An isoleucine on one strand of the target, an AAA+ ATPase domain-containing protein from Flavobacteriales, lay where two loops of the starting nanobody binder converged.

Target sequence: MSRALTVKNLYQKKFETFEFDGPWKEVFGNPSRSGIWLIYGKEKNGKTWGTLLLADYLSKFERVLYVSAEEGADMEFQRACQRAKIDKSSNMLIIEYEPIESLYKRLKTRKAPKIVVLDNLTMYNDELKASGIKKLKQDFPDTLFICVAHEERNKPYTAAATMASKLAKVIIRVQGLCLIVGGRVPGGNLNIDEEKAQLYHGTKK

Starting nanobody, numbered sequentially along the chain: DVQLQESGGGLVQAGGSLRLSCAASGSSYILFQRGWWRQAPGKEREFVARIIANVQTRLADSVKGRFTISIDSAENTLALQMNRLKPEDTAVYYCFANDEDKYWGQGTQVTVSS

Backbone model:
């Protein structure tokens, strides 16, 4: 049970945020370093590409654990990282699927990554369900979970993805090589520049 | 291009209910963010409600507990159920959608008599 706060205590409480720059700041502002974000879309629309660009940017601030649960660390994932031009020195660790209990043990270590990308929630459908997403948020209050989901019938697919979208501070739909960003942020569109493997804000060129 | 068309506005007595609908045409896409804004005479347009990803809803504090926003996925229409209406809810209500571009309906008048 969490300890009750006086109004004075609440006003003195400090919240850690990212200091974003450029088009990232224009669309996300300086968002909180913890909580749930949801990314959903179809692969043909650039979901993995956009997710990797986001994860790589975030790795400038904190160590990122990328759980490539569905794809694994195979040739296609390697090609995706190369297409996203992720540098070899990136502060990103990549793992394949492991049961949620094993992931919990990893995240409880003293040096655990503070940003976790779950790509994707379908692989954890039986393990997380809706209650599991809430539990992750509760058990790791200083960790940012970026949940990746398939899109079916133009919405996030699975019960876990639905709960993630209800709890999310940031929701991103990837459509037409564009990250369409909403939630508790300024919002806007970040388009993928296919030649530079970079995101830009504004009208497609 | 997407076209938004509101319906369901009208005159109602205080305490009554109305249900607004917004149909989208000109595209088969389900839009990422849809919502309702309103503008009373002589005032700036103000936020009422929105839904993101057809799942996450937000309502303005002034309407929480009285209004409900929803999407009828079969007909791809946005709805606003307005209960326990007050005279201060009187306004033109605009359907709004945001995806790659922003889209606005022409508005529908809601008048709540005391």
């Amino acid at each position: 049970m969490s300890r009750a706060l006086t109004v004075k205590n609440l006003y003195q409480k400090k919240f850690e945020t990212f200091e974003f720059d450029g088009p990232w700041k224009e669309v996300f502002g300086n968002p909180s370093r913890s909580g749930i974000w949801l990314i959903y879309g179809k692969e043909k629309n650039g979901k993995t590409w956009g997710t990797l660009l986001l994860a790589d940017y975030l790795s400038k601030f904190e160590r990122v654990l990328y759980v490539s649960a569905e794809e694994g660390a195979d040739m296609e994932f390697q090609r995706a990282c190369q297409r996203a031009k992720i540098d070899k020195s990136s502060n990103m660790l990549i793992i394949e699927y492991e049961p949620i209990e094993s992931l919990y043990k990893r995240l409880k270590t003293r040096k655990a990554p503070k940003i976790v990308v779950l790509d994707n929630l379908t692989m954890y459908n039986d393990e997380l369900k809706a209650s599991g997403i809430k539990k992750l948020k509760q058990d790791f209050p200083d960790t940012l979970f970026i949940c990746v989901a398939h899109e079916e019938r133009n919405k996030p697919y699975t019960a876990a993805a639905t709960m993630a979208s209800k709890l999310a501070k940031v929701i991103i739909r990837v459509q037409g090589l564009c990250l369409i960003v909403g939630g508790r942020v300024p919002g806007g569109n970040l388009n993928i520049d296919e030649e530079k493997a970079q995101l830009y804000h504004g009208t497609k060129k | 291009d997407v076209q938004l068309q509101e319906s369901g506005g009208g005159l109602v007595q205080a305490g009554g209910s109305l249900r607004l609908s917004c149909a989208a045409s000109g595209s088969s896409y389900i839009l990422f963010q849809r919502g309702w804004w309103r503008q009373a005479p002589g005032k700036e347009r103000e936020f009422v409600a929105r839904i993101i990803a057809n799942v996450q809803t937000r309502l303005a504090d002034s309407v929480k507990g009285r209004f409900t926003i929803s999407i009828d996925s079969a007909e791809n229409t946005l709805a606003l159920q307005m209960n326990r209406l007050k005279p201060e809810d009187t306004a033109v209500y605009y359907c709004f959608a945001n995806d790659e571009d922003k889209y606005w309906g022409q508005g529908t008048q809601v008048t709540v008599s005391s």

This isoleucine, I171, contacted binder F32 in CDR1 and I52 and Q56 in CDR2. Nearby, target R173 formed a salt bridge with binder D99 in CDR3. All structures and binding outcomes were computational estimates, and none was measured. Each mutant was made from and compared with the baseline, the best design up to that point.

The predicted outcome of L to P at position 31 was a large gain in binding. This CDR1 leucine had no stable target contact, and proline only grazed target R173. So small a contact did not explain the gain, although proline may have stiffened the loop beside binder F32. The mutant became the baseline.

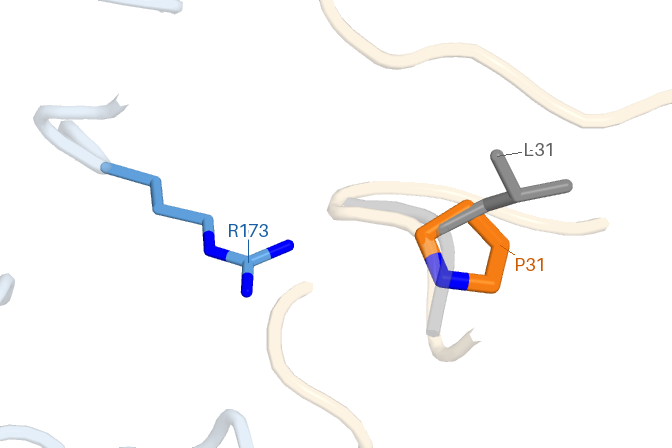
L to P at position 31 near target R173, with the old side chain gray, the new one orange and target residues blue. The close-ups each come from a single predicted structure, whose polar contacts are dashed; the discussion ignores those that don't recur across predictions.

According to the structural model, E to I at position 100 with D to K at position 101 increased binding. In CDR3, isoleucine gave up the glutamate's salt bridge to target K204 but packed against target I180, keeping the backbone hydrogen bond to N189. Position 101 made no lasting contact either way, and binder R58 no longer lay near the like-charged target R184. Nonpolar packing may have helped, but neither edit was isolated. Both were carried forward.

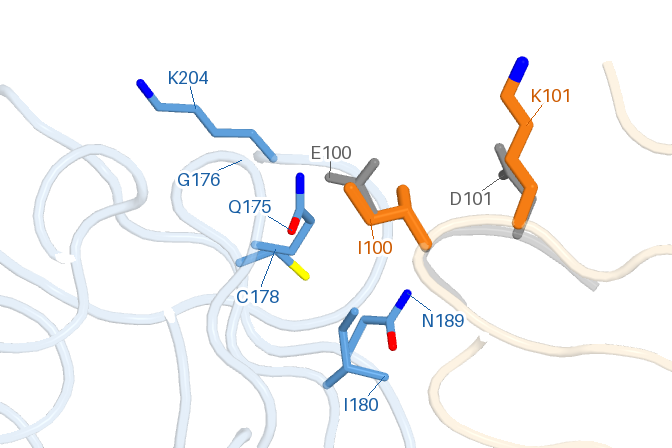
E to I at position 100 and D to K at position 101, with target C178, I180, N189 and K204.

Relative to the baseline, F to N at position 32, I to R at position 52 and D to Y at position 99 were predicted to strongly disfavor complex formation. No reliable pose emerged. Binder F32 had rested against target Y40, I171, R173 and I180 to G182, and I52 against I171 and G182. Polar replacements probably suited this largely nonpolar surface poorly, and tyrosine could not reproduce the D99 salt bridge.

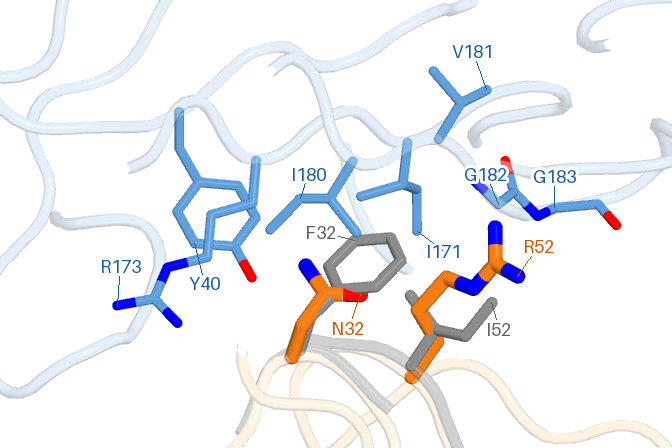
F to N at position 32 and I to R at position 52, laid onto the earlier pose beside target Y40, I171 and G182.

Y to Q at position 29 with N to T at position 54 gave a predicted loss of binding. Glutamine still touched target N154 but lacked the tyrosine's hydrogen bond to R173. Threonine, like asparagine, lay against target K155, while binder A53 lost contact with I171. Either loss may have contributed.

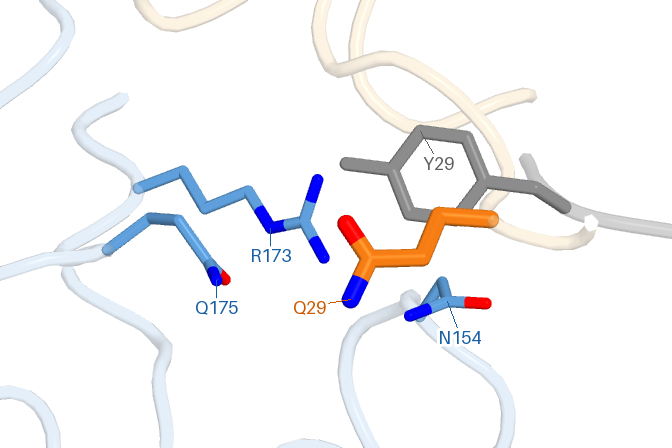
Y to Q at position 29, with target N154, R173 and Q175.

In the model, I to T at position 30, R to M at position 34 and I to V at position 52 greatly decreased binding. Residue 30 exchanged packing on target N154 and K155, and a backbone hydrogen bond to N154, for a backbone bond to R173. Valine kept target I171 but not G182, and position 34 stayed out of contact. Binder Y29 also lost its bond to R173, and A53 its packing on I171. Reduced packing plausibly outweighed a new backbone bond from binder D99 to target N189.

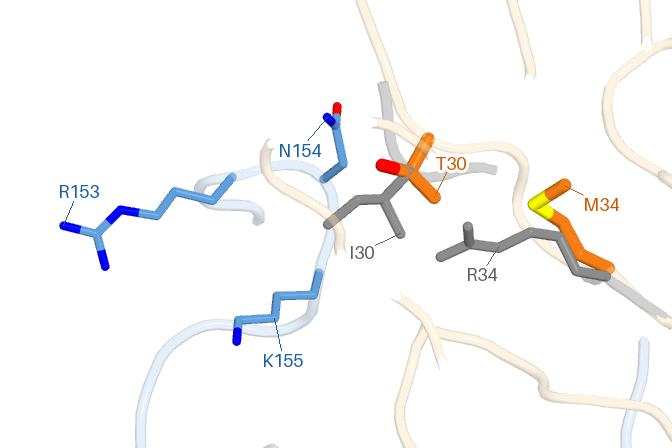
I to T at position 30 and R to M at position 34, with target R153, N154 and K155.

Against the baseline, F to Y at position 32 with D to Y at position 99 was expected to strongly disfavor the complex. Again the binder could not be placed with confidence. The added hydroxyl may have crowded the F32 site, but both mutants carrying Y99 also lacked the charge that paired with target R173, so the causes could not be separated.

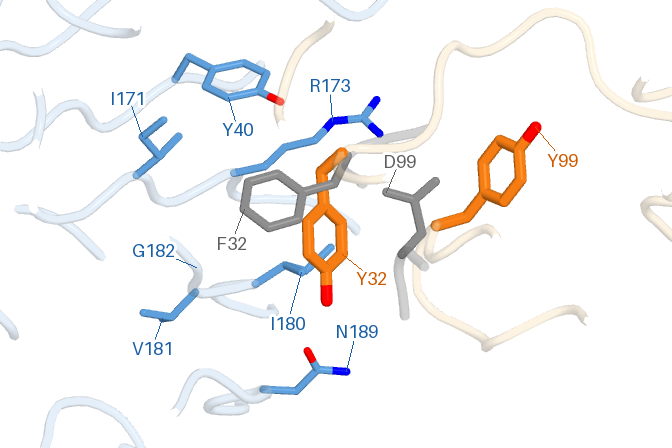
F to Y at position 32 and D to Y at position 99, laid onto the earlier pose beside target Y40, R173 and I180.

The computed outcome of R to Y at position 50 was a loss of binding. This CDR2 arginine had only brushed target G183, whereas tyrosine hydrogen-bonded to its backbone. In CDR1, however, binder Y29 lost its contacts with target N154 and R173, and I30 its backbone bond to N154. A new local bond thus did not ensure a better interface.

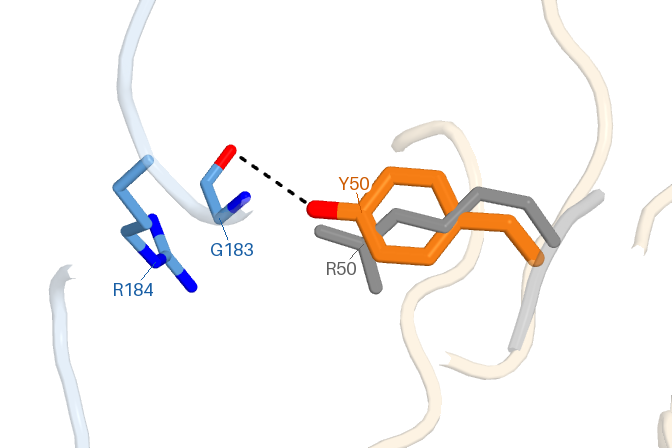
R to Y at position 50, with target G183 and R184.

According to the model, I to V at position 52 alone sharply decreased binding. Valine, one carbon smaller, still packed on target I171 but no longer reached G182, and the same CDR1 contacts disappeared. On this baseline, the longer side chain apparently filled the space better.

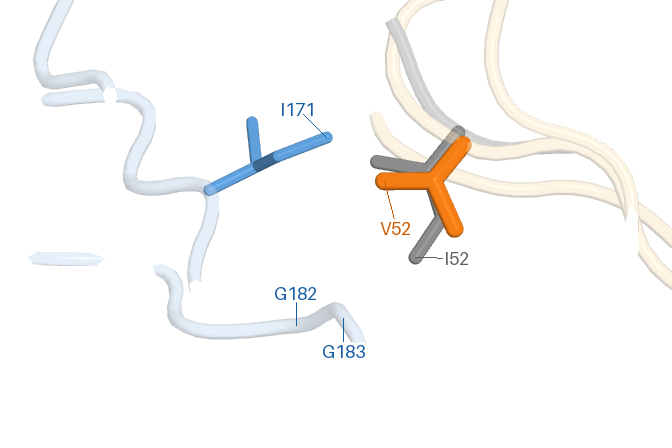
I to V at position 52, with target I171, G182 and G183.

S to T at position 28 with V to L at position 55 seemed, in the prediction, to strongly disfavor complex formation. Residue 28 remained in marginal contact with target N154. Along the target helix, leucine packed on T162 instead of S165 and K166, and those CDR1 contacts were lost again. Its extra bulk may have shifted the binder, although the edit was not tested alone.

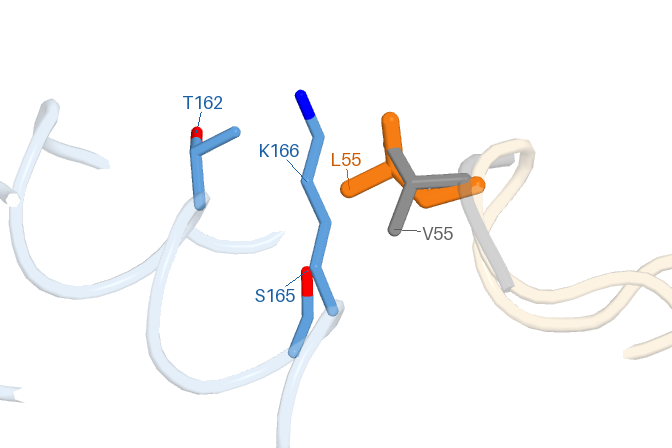
V to L at position 55, with target T162, S165 and K166.

The predicted outcome of I to V at position 52, R to I at position 58 and N to R at position 98 was a gain in binding. Positions 58 and 98, previously without stable contacts, both engaged the target. Isoleucine packed on G183 and R184, while arginine hydrogen-bonded to N189 and the backbone of V181 and G188. Binder I100 also reached target C178. These additions probably outweighed valine's lost G182 contact and the recurring CDR1 losses, which evidently did not preclude a gain. All three edits entered the baseline.

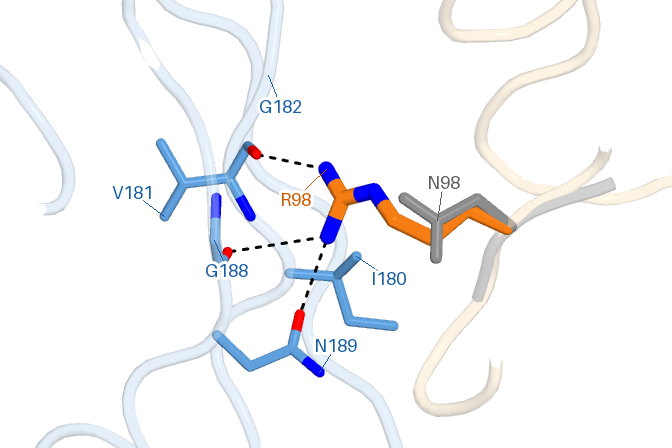
N to R at position 98, with target V181, G188 and N189.

In the structural model, R to Y at position 98 decreased binding. Tyrosine kept a hydrogen bond to target N189 and packed on I180, but the bonds to the V181 and G188 backbone vanished, as did packing between binder I100 and target C178. Arginine's long reach and multiple hydrogen-bond donors apparently suited this exposed backbone better.

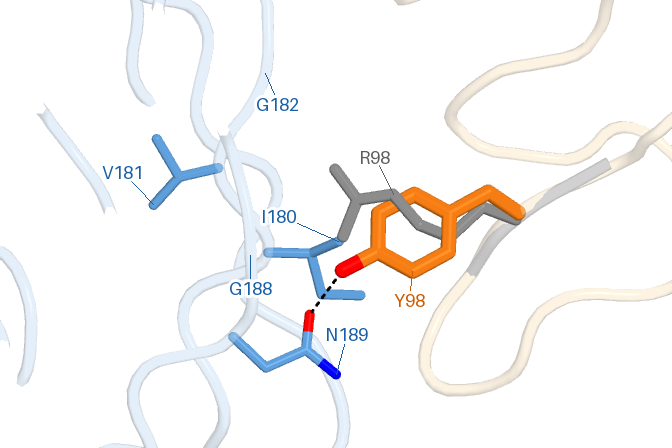
R to Y at position 98, with target I180, V181, G188 and N189.

Relative to the baseline, V to A at position 55 with I to V at position 100 left predicted complex formation essentially unaffected. Alanine retained target K166 but not T162, and valine preserved the isoleucine's contacts with C178, I180 and N189. The smaller pair appeared to be tolerated, but was not adopted.

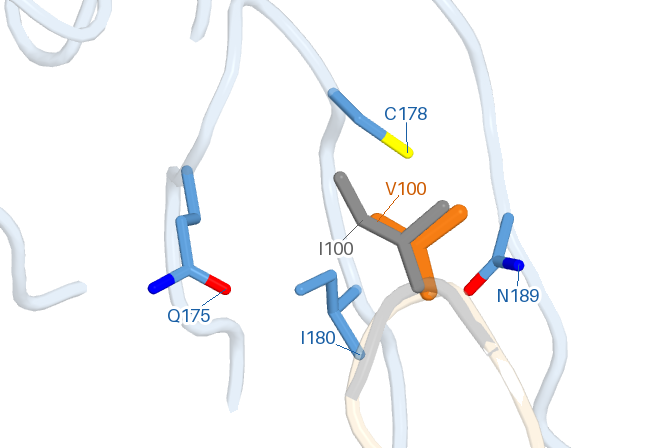
I to V at position 100, with target C178, I180 and N189.

A to I at position 53, N to Y at position 54 and V to T at position 55 produced a large computed loss of binding. Isoleucine kept target Y40 and P156 but lost I171, and tyrosine stayed against K155. Threonine traded T162 for packing and a hydrogen bond with S165. Binder I58 left target R184, while I100 gained Q175. The added bulk may have kept CDR2 from seating closely.

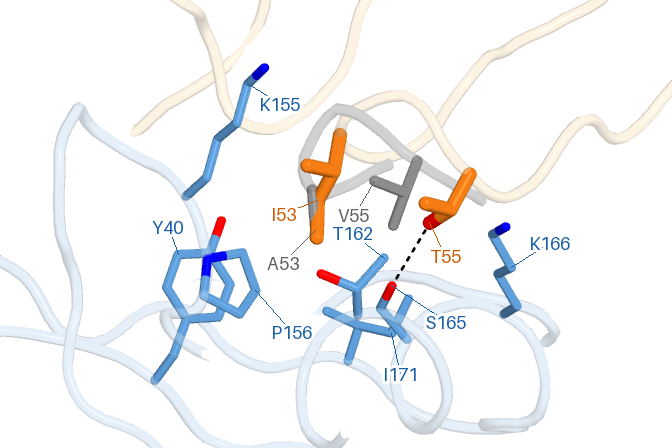
A to I at position 53 and V to T at position 55, with target Y40, P156, S165 and I171.

According to the model, N to Y at position 54, Q to W at position 56 and R to D at position 98 greatly decreased binding. No dependable pose remained. Binder Q56 had hydrogen-bonded to the backbone of target S165 and A168 while packing on I171, an arrangement that bulky tryptophan was unlikely to match. Aspartate could not donate R98's hydrogen bonds. The individual contributions were unresolved.

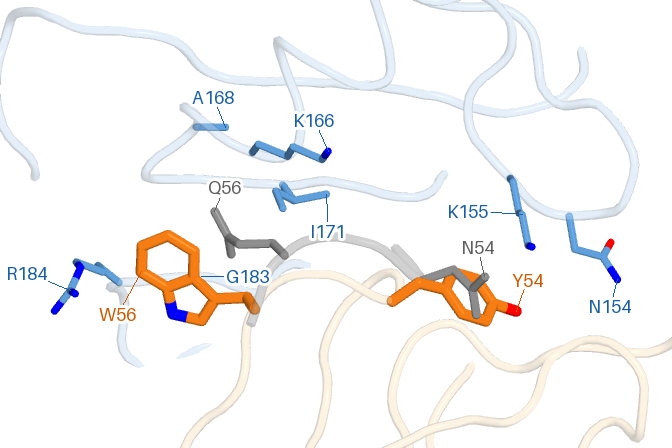
Q to W at position 56 and N to Y at position 54, with target K155, A168 and I171.

Compared with the baseline, R to F at position 50 with Q to R at position 56 was predicted to disfavor the complex. Phenylalanine lost the hydrogen bond that R50 now made to the target G183 backbone. The new arginine bonded to the backbone of target K166 and A168, but both it and binder K64 lay near the positive target R184. Binder R98 also lost its bond to G188. Repulsion and lost bonds probably both contributed.

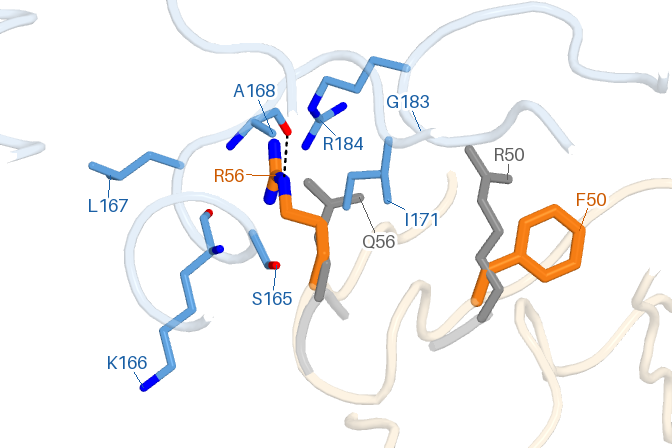
Q to R at position 56 and R to F at position 50, with target K166, A168, G183 and R184.

The best design carried P31, V52, I58, R98, I100 and K101. It had a confidently modelled interface and was predicted to bind far better than the starting nanobody.

Final sequence: DVQLQESGGGLVQAGGSLRLSCAASGSSYIPFQRGWWRQAPGKEREFVARIVANVQTILADSVKGRFTISIDSAENTLALQMNRLKPEDTAVYYCFARDIKKYWGQGTQVTVSS

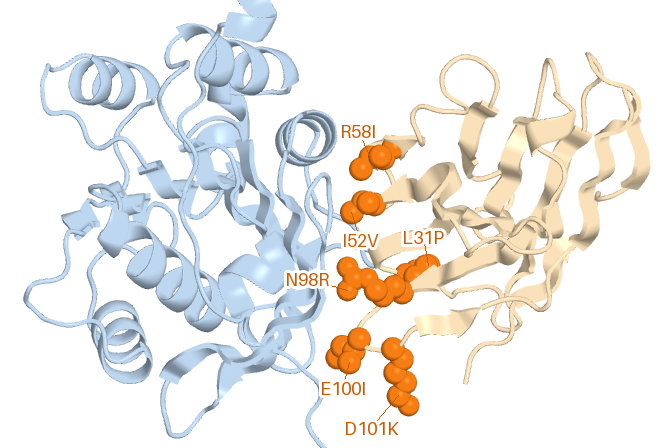
The final complex, with the target pale blue, the binder pale orange and side chains that differ from the start as orange spheres.

Overall, the predictions favored nonpolar packing bordered by hydrogen bonds to the target backbone. Binder F32 covered the strands around target I171, and D99 paired with R173, although neither was edited alone. Proline was preferred to leucine at position 31, and arginine to tyrosine at positions 50 and 98. The favored design also had glutamine at 56, small side chains at 53 and 55, and aliphatic ones at 58 and 100. Valine at 52 was unfavorable alone and was retained only alongside I58 and R98. The predictions argued against combinations that replaced F32 and D99, added bulk at positions 53 to 56, or brought positive charge near target R184.